Refining a minibinder against a peptidoglycan domain protein

The target is a peptidoglycan domain protein from Gammaproteobacteria.

Target sequence: MNHRFNEAFEMLMGHEGGYVNHPNDPGGATCYGITERVARENGYTGVMRHLPLETARNIARRLWWDRYLCDDLPSSIALQIFDIAFNGGHPVRWLQLAIGVNADGIMGPLTLQAAHQADPRQVILRLNAYRLTYYTALKNWPHFGRGWANRVAGNLLRGAQ

Starting minibinder: MSVDEELLKLAAKILAKGVRNAKEAKDLEKIYEEGLSKEKYKIFKKFFKKFIKEKKKEEKEKQ

In silico complex, binder last:
Amino acid sequence: MNHRFNEAFEMLMGHEGGYVNHPNDPGGATCYGITERVARENGYTGVMRHLPLETARNIARRLWWDRYLCDDLPSSIALQIFDIAFNGGHPVRWLQLAIGVNADGIMGPLTLQAAHQADPRQVILRLNAYRLTYYTALKNWPHFGRGWANRVAGNLLRGAQ
Amino acid sequence: MSVDEELLKLAAKILAKGVRNAKEAKDLEKIYEEGLSKEKYKIFKKFFKKFIKEKKKEEKEKQ
Repeated sequence: MNHRFNEAFEMLMGHEGGYVNHPNDPGGATCYGITERVARENGYTGVMRHLPLETARNIARRLWWDRYLCDDLPSSIALQIFDIAFNGGHPVRWLQLAIGVNADGIMGPLTLQAAHQADPRQVILRLNAYRLTYYTALKNWPHFGRGWANRVAGNLLRGAQ
Repeated sequence: MSVDEELLKLAAKILAKGVRNAKEAKDLEKIYEEGLSKEKYKIFKKFFKKFIKEKKKEEKEKQ
């Protein structure tokens, strides 16, 4: 039960490392990939440099893994959905588009069943195509596009095993 | 055309080529309507509908 999430957290959130605070970055302090804003909204009142790893893991699990029912998805698709949820986008609607069901944004039984019946390589290719084209259309593409593009490339490589 | 408009046109073209049915096209429009400013969405929608129409025409002529 927990080991799928723990592997995903280490794989995807591990890129964030420990504490990062860029004096000129309007985003502020970040620890283990969790911004101060998200940490505060989720009940952490301490110093960001000292954010416990277990607190960061619990926040990530609740906000981005459990919310999207990742335990109920095929493992490779779950990893993709978790990464979209963490970095931004439309995890459920993009999944629904990729698997050919109604894209209502609700992770229901029909969506879960279709995800298990789909070819996961096809799904991952479509998810990352939807993701990348969407990012190029966003206002912040000039500032974040290189990072977003590298993230998408990494997810494509994971899907290509 | 501005760089932003060229990128919107390209995204619309790529997505239109990958659409498998009318329901998918409608769902993609909704995602972009929710995610883009009104001005950018109008540009995206214009090109997306154009490319969807062109794709349907090309498919009809090949049958």

All structures and binding effects described here come from computation, not from measurement.

Round 1 makes the substitution I31W in the starting design, our first template. I31, in the binder's second helix, rests against the target's H90, R93, L97 and Y134. The modelled interaction gets much weaker, and no reliable bound arrangement emerges. Tryptophan is probably too bulky for a spot enclosed by these side chains.

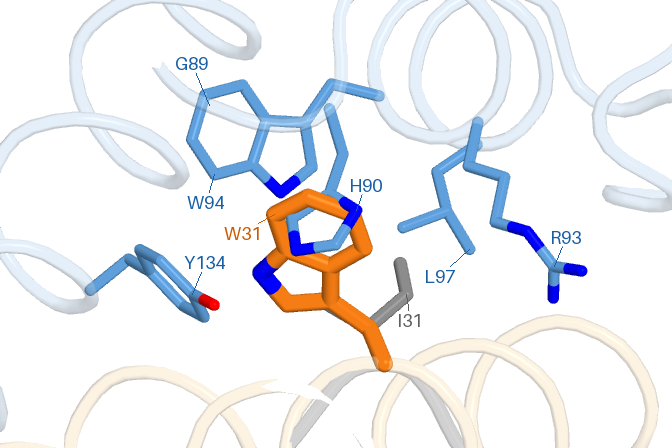
I31W overlaid on the template's pose, with the old side chain gray, the new one orange, and target residues including H90, R93, L97 and Y134 blue. Throughout, dashed lines are the polar contacts of just the one model drawn; some don't hold up in repeat predictions, and the text doesn't count them.

Round 2 tries L15Q in the first helix, where the leucine lies against the target's T133. The result is a far weaker modelled interaction, with the binder's placement uncertain. Glutamine is similar in size but polar, which suggests that this contact depends on a nonpolar side chain.

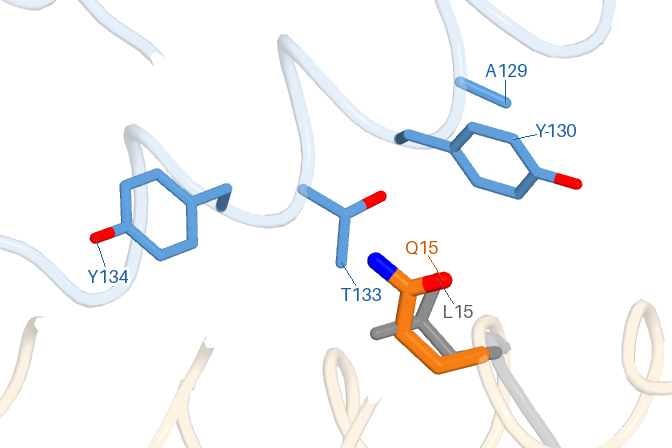
L15Q beside the target's A129, Y130, T133 and Y134.

Round 3 combines L15R/Y32W. Binder L15 touches target T133, while Y32 leans on target Y134 and hydrogen-bonds to its backbone. The modelled interaction weakens sharply, and no convincing complex is predicted. Arginine brings charge to a nonpolar contact, and tryptophan replaces the tyrosine with a larger ring system lacking the hydroxyl. Either could be responsible.

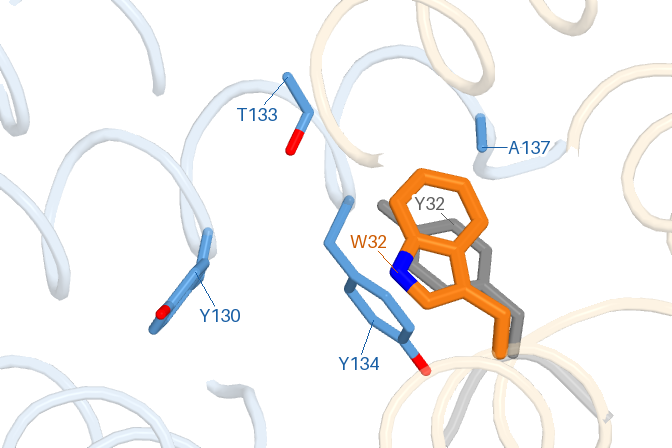
Y32W overlaid on the template's pose, near the target's Y130, T133, Y134 and A137.

In round 4, Y32E alone changes the tyrosine that meets the target's Y134. The modelled interaction becomes much weaker, leaving no dependable structure to inspect. Glutamate likely cannot replace either the ring's packing or the hydroxyl's ability to donate a hydrogen bond.

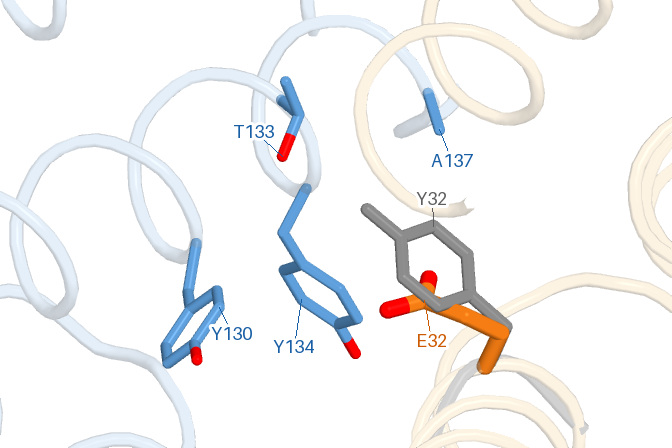
Y32E overlaid on the template's pose, near the target's Y130, T133, Y134 and A137.

Round 5 tests D27A/L36F. Binder D27 sits against the target's L97 and A103, and L36, in the loop after the second helix, against target A137. The modelled interaction gets weaker. F36 spreads across the target's Y134, A137 and L138, but A27 only grazes its old partners. Binder K23 also loses its hydrogen bond to target N102, and I31 comes away from target L97. These losses may outweigh the new packing, though the substitutions cannot be judged separately.

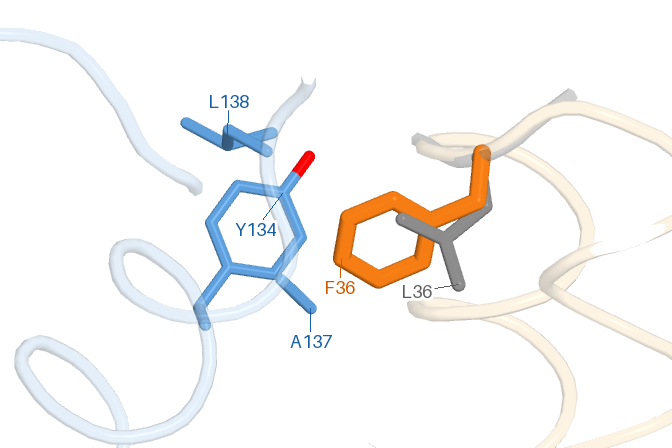
L36F with the target's Y134, A137 and L138.

Round 6 makes Y41F in the third helix, at a position with no lasting target contact. The modelled interaction is essentially unchanged, and the substitution is not kept. F41 does not engage the target either, so the missing hydroxyl presumably had no part in the interface.

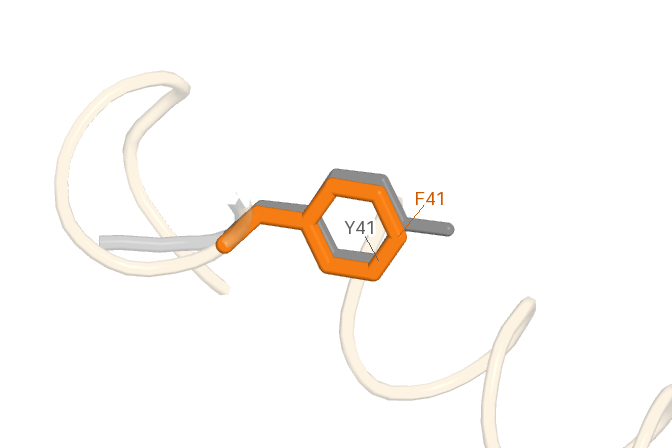
Y41F, with no target residue near enough to show.

Round 7 brings L8M to the first helix, where the leucine touches the target's A137. This weakens the modelled interaction. Methionine still meets A137, and binder Y32 even gains a hydrogen bond to target T133, so the contacts do not explain the decline. One possibility is that the more flexible methionine costs more to hold in place.

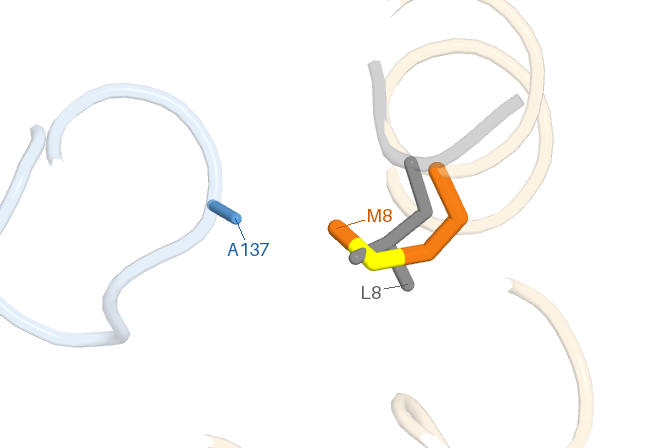
L8M next to the target's A137.

Round 8 tries K40R in the third helix. The lysine only brushes the target's A137, L138 and K139. The modelled interaction gets stronger, and K40R joins the template. R40 hydrogen-bonds to the backbone of target A137 and lies along K139, while binder Y32 now also reaches A137. The target's A137 ends a helix, where backbone carbonyls often lack partners, and arginine's broad hydrogen-donating tip seems well suited to such a site.

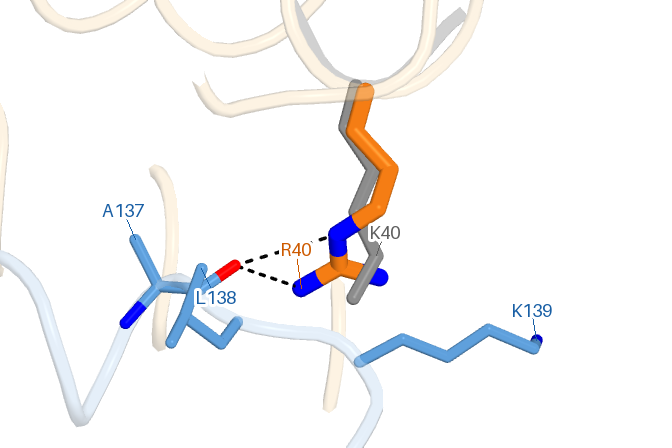
K40R with the target's A137, L138 and K139.

Round 9 reverses a charge with E6K, at a first-helix position that has no regular partner on the target. The modelled interaction stays about level, and the template keeps E6. The lysine finds no partner either, which likely explains why the charge matters so little.

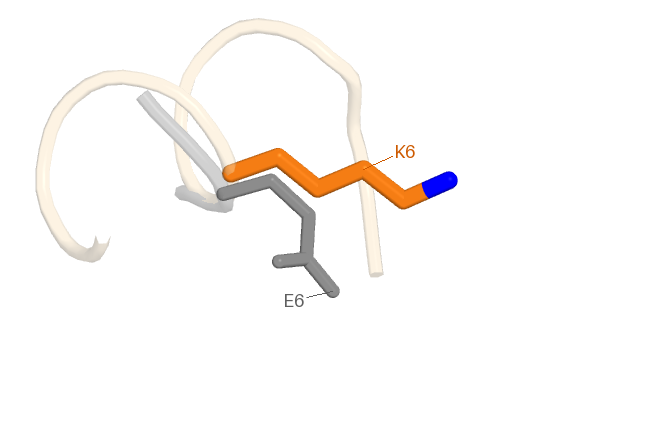
E6K, with no target residue close enough to draw.

Round 10 puts L15E at the contact with the target's T133. The modelled interaction is far weaker, and the binder cannot be placed with confidence. Glutamine and glutamate have now each done poorly here alone, as has arginine in a pair. The likely common cost is taking a polar or charged group out of water without giving it suitable partners.

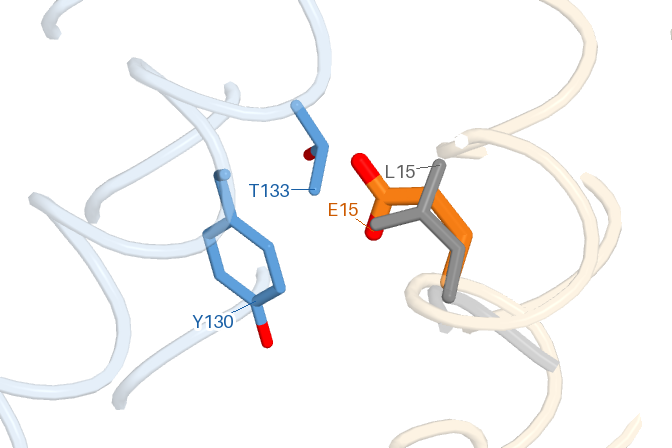
L15E overlaid on the template's pose, beside the target's Y130 and T133.

Round 11 pairs L8I/L36A. Both leucines touch the target's A137, and in the current template L36 also meets target L138. A much weaker modelled interaction follows. I8 hardly reaches A137, A36 has no stable contact, and binder I31 and R40 lose their packing on target Y134 and K139, respectively. New contacts form from binder L15, E24 and I31 to target Y130, R126 and W94, in that order, without making up the loss. The binder may shift when its nonpolar cover around target A137 thins.

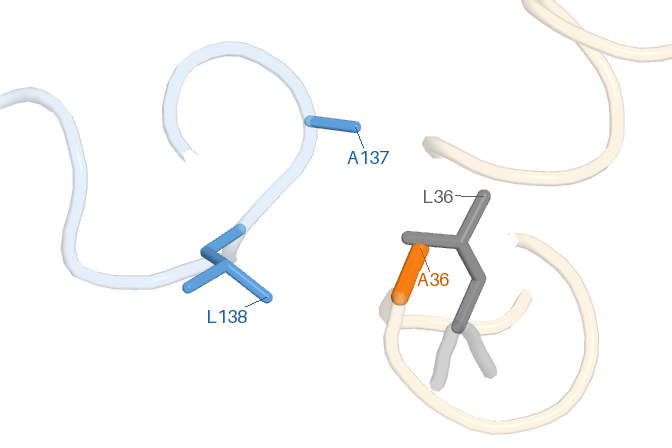
L36A with the target's A137 and L138.

Round 12 makes D27V/Y32H. Binder D27 touches target A103, while Y32 sits on the target's Y134 and A137 and bonds to the Y134 backbone. The modelled interaction weakens greatly, with no trustworthy bound structure. The smaller, more polar histidine may fall short of tyrosine's reach, and valine is a poor helix former, but the effects of the two cannot be separated.

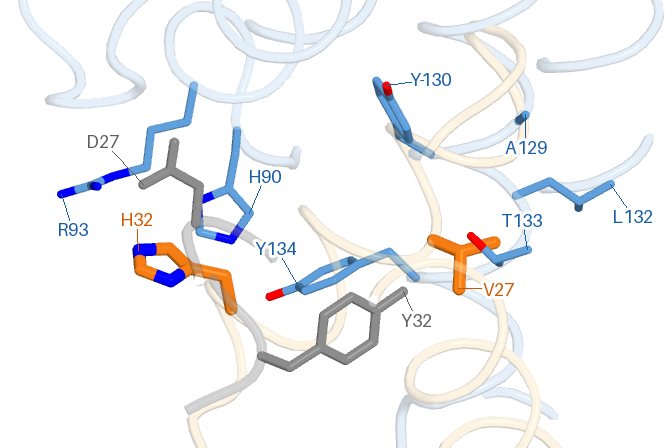
D27V/Y32H overlaid on the template's pose, with target residues including H90, R93, T133 and Y134.

Round 13 changes the first helix with L8Y/I14L. L8 rests on the target's A137, and I14 on its T133. The modelled interaction comes out far weaker, and the binding geometry is unresolved. Tyrosine could crowd its site, or leucine's different branching could spoil the fit at position 14.

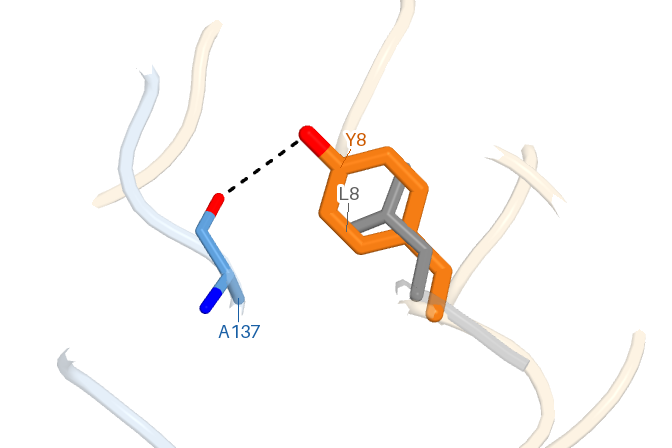
L8Y next to the target's A137.

Round 14 tries E24F in the second helix, where the glutamate lies against the target's L97. The modelled interaction holds roughly steady, and the substitution is not carried forward. F24 keeps that contact and adds target Y130, but binder R20 stops packing against target R126. The gain and the loss may cancel.

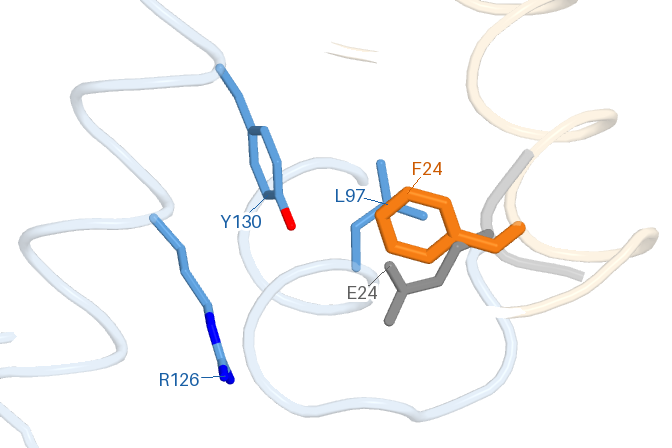
E24F among the target's L97, R126 and Y130.

Round 15 combines I31L/R40I. I31 nestles among the target's H90, R93 and Y134, while R40 bonds to the backbone of target A137 and touches K139. The pair makes the modelled interaction much weaker, and the predicted placement is unreliable. Isoleucine's side chain cannot make arginine's hydrogen bond, and leucine may be the wrong shape at position 31. Either or both could matter.

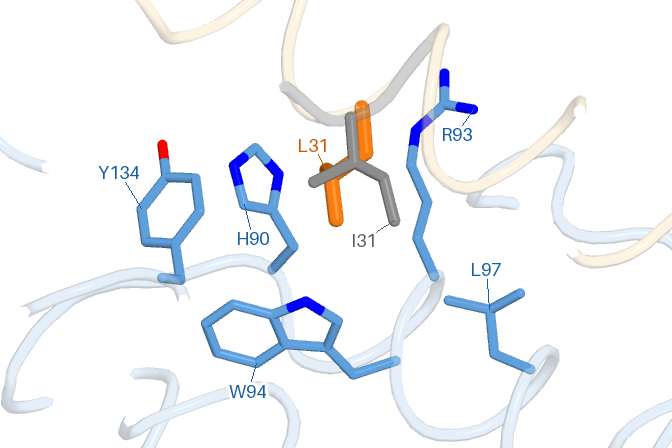
I31L overlaid on the template's pose, among the target's H90, R93, W94, L97 and Y134.

Round 16 replaces both arginines with R20Y/R40H. R20, in the loop after the first helix, hydrogen-bonds to the backbone of the target's L97 and A98 and lies against its R126 despite their like charges. R40 holds the target's A137 and K139. The modelled interaction gets far weaker, and no clear binding mode remains. The ring side chains probably cannot reproduce arginine's bonds to the backbone, though neither substitution is tested alone.

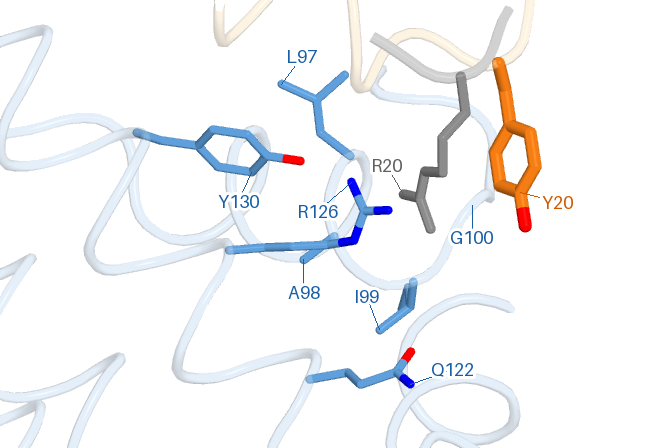
R20Y with target residues including L97, A98, R126 and Y130.

Round 17 tests E24L, changing the glutamate that touches the target's L97. The modelled interaction turns much weaker, without a credible bound structure. Losing the charge cannot be the whole reason, since phenylalanine is tolerated here. Side-chain shape may matter, but the contacts leave the difference unexplained.

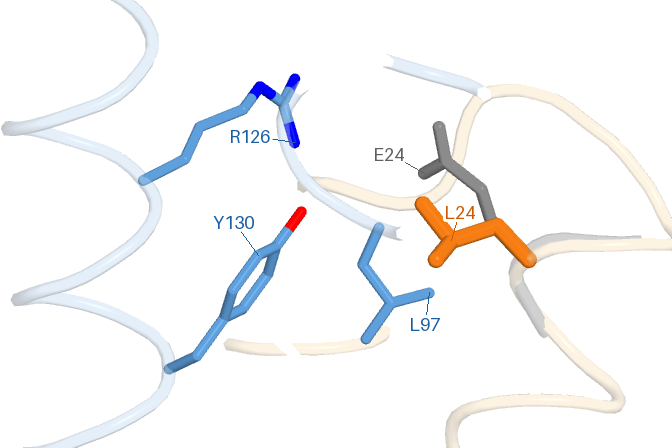
E24L overlaid on the template's pose, near the target's L97, R126 and Y130.

Round 18 swaps two glycines with G18L/G35S. G18, in the first helix, hydrogen-bonds through its backbone to the target's R126, and G35, in the second, just skims the target's Y134 and L138. The modelled interaction strengthens, and both substitutions enter the template. L18 keeps the backbone bond and settles onto the target's A129 and Y130, while S35 hydrogen-bonds to target H90 and rests on Y134. Binder E24 also gains a salt bridge to target R126, and binder L28 reaches target Y130. Both new side chains appear to fill space that glycine left empty, so the credit stays with the pair.

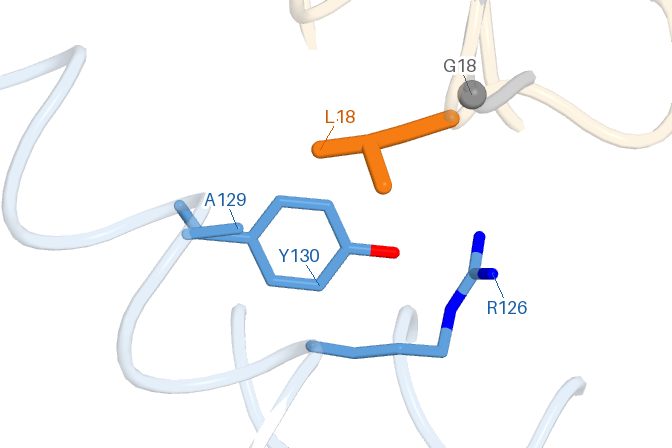
G18L with the target's R126, A129 and Y130.

The best design overall carries G18L/G35S/K40R. Its interface is predicted with confidence, and its modelled interaction is far stronger than that of the starting design.

Final minibinder: MSVDEELLKLAAKILAKLVRNAKEAKDLEKIYEESLSKERYKIFKKFFKKFIKEKKKEEKEKQ

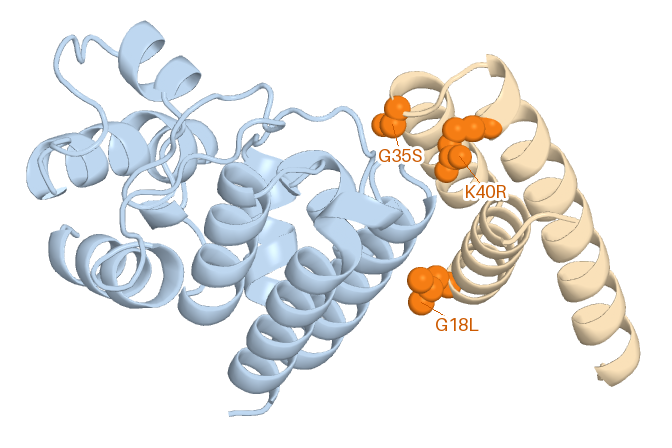
The whole final complex, with the target pale blue, the binder pale orange, and the side chains of G18L/G35S/K40R as orange spheres.

Against this target, the predictions favor a nonpolar strip along the target helix that bears A129, Y130, T133, Y134 and A137. On the binder, that means L8 and L36 against target A137, with A11, I14 and L15 around target T133, and L28 spanning target L97 and Y130. They also favor keeping isoleucine at position 31, among the target's H90, R93 and Y134, and tyrosine at 32, where it supplies both a ring and a hydrogen bond to the target backbone.

Around that core, the favored design has arginines at 20 and 40 to reach the target backbone at L97, A98 and A137. Binder K23, E24 and E34 provide polar partners for the target's N102, R126 and R93, respectively. A leucine at 18 together with a small hydrogen-bonding serine at 35 is preferred over two glycines.

The predictions argue against polar or charged residues at binder position 15, tryptophan at 31, glutamate at 32, leucine at 24 and even methionine at 8. Substitutions at 14, 20, 27 and 36 fare poorly too, but appear only in pairs, while those at 6 and 41, away from the target, change little. What the predictions favor most is leaving the packed core intact and adding packing or hydrogen bonds where the binder only just reaches the target.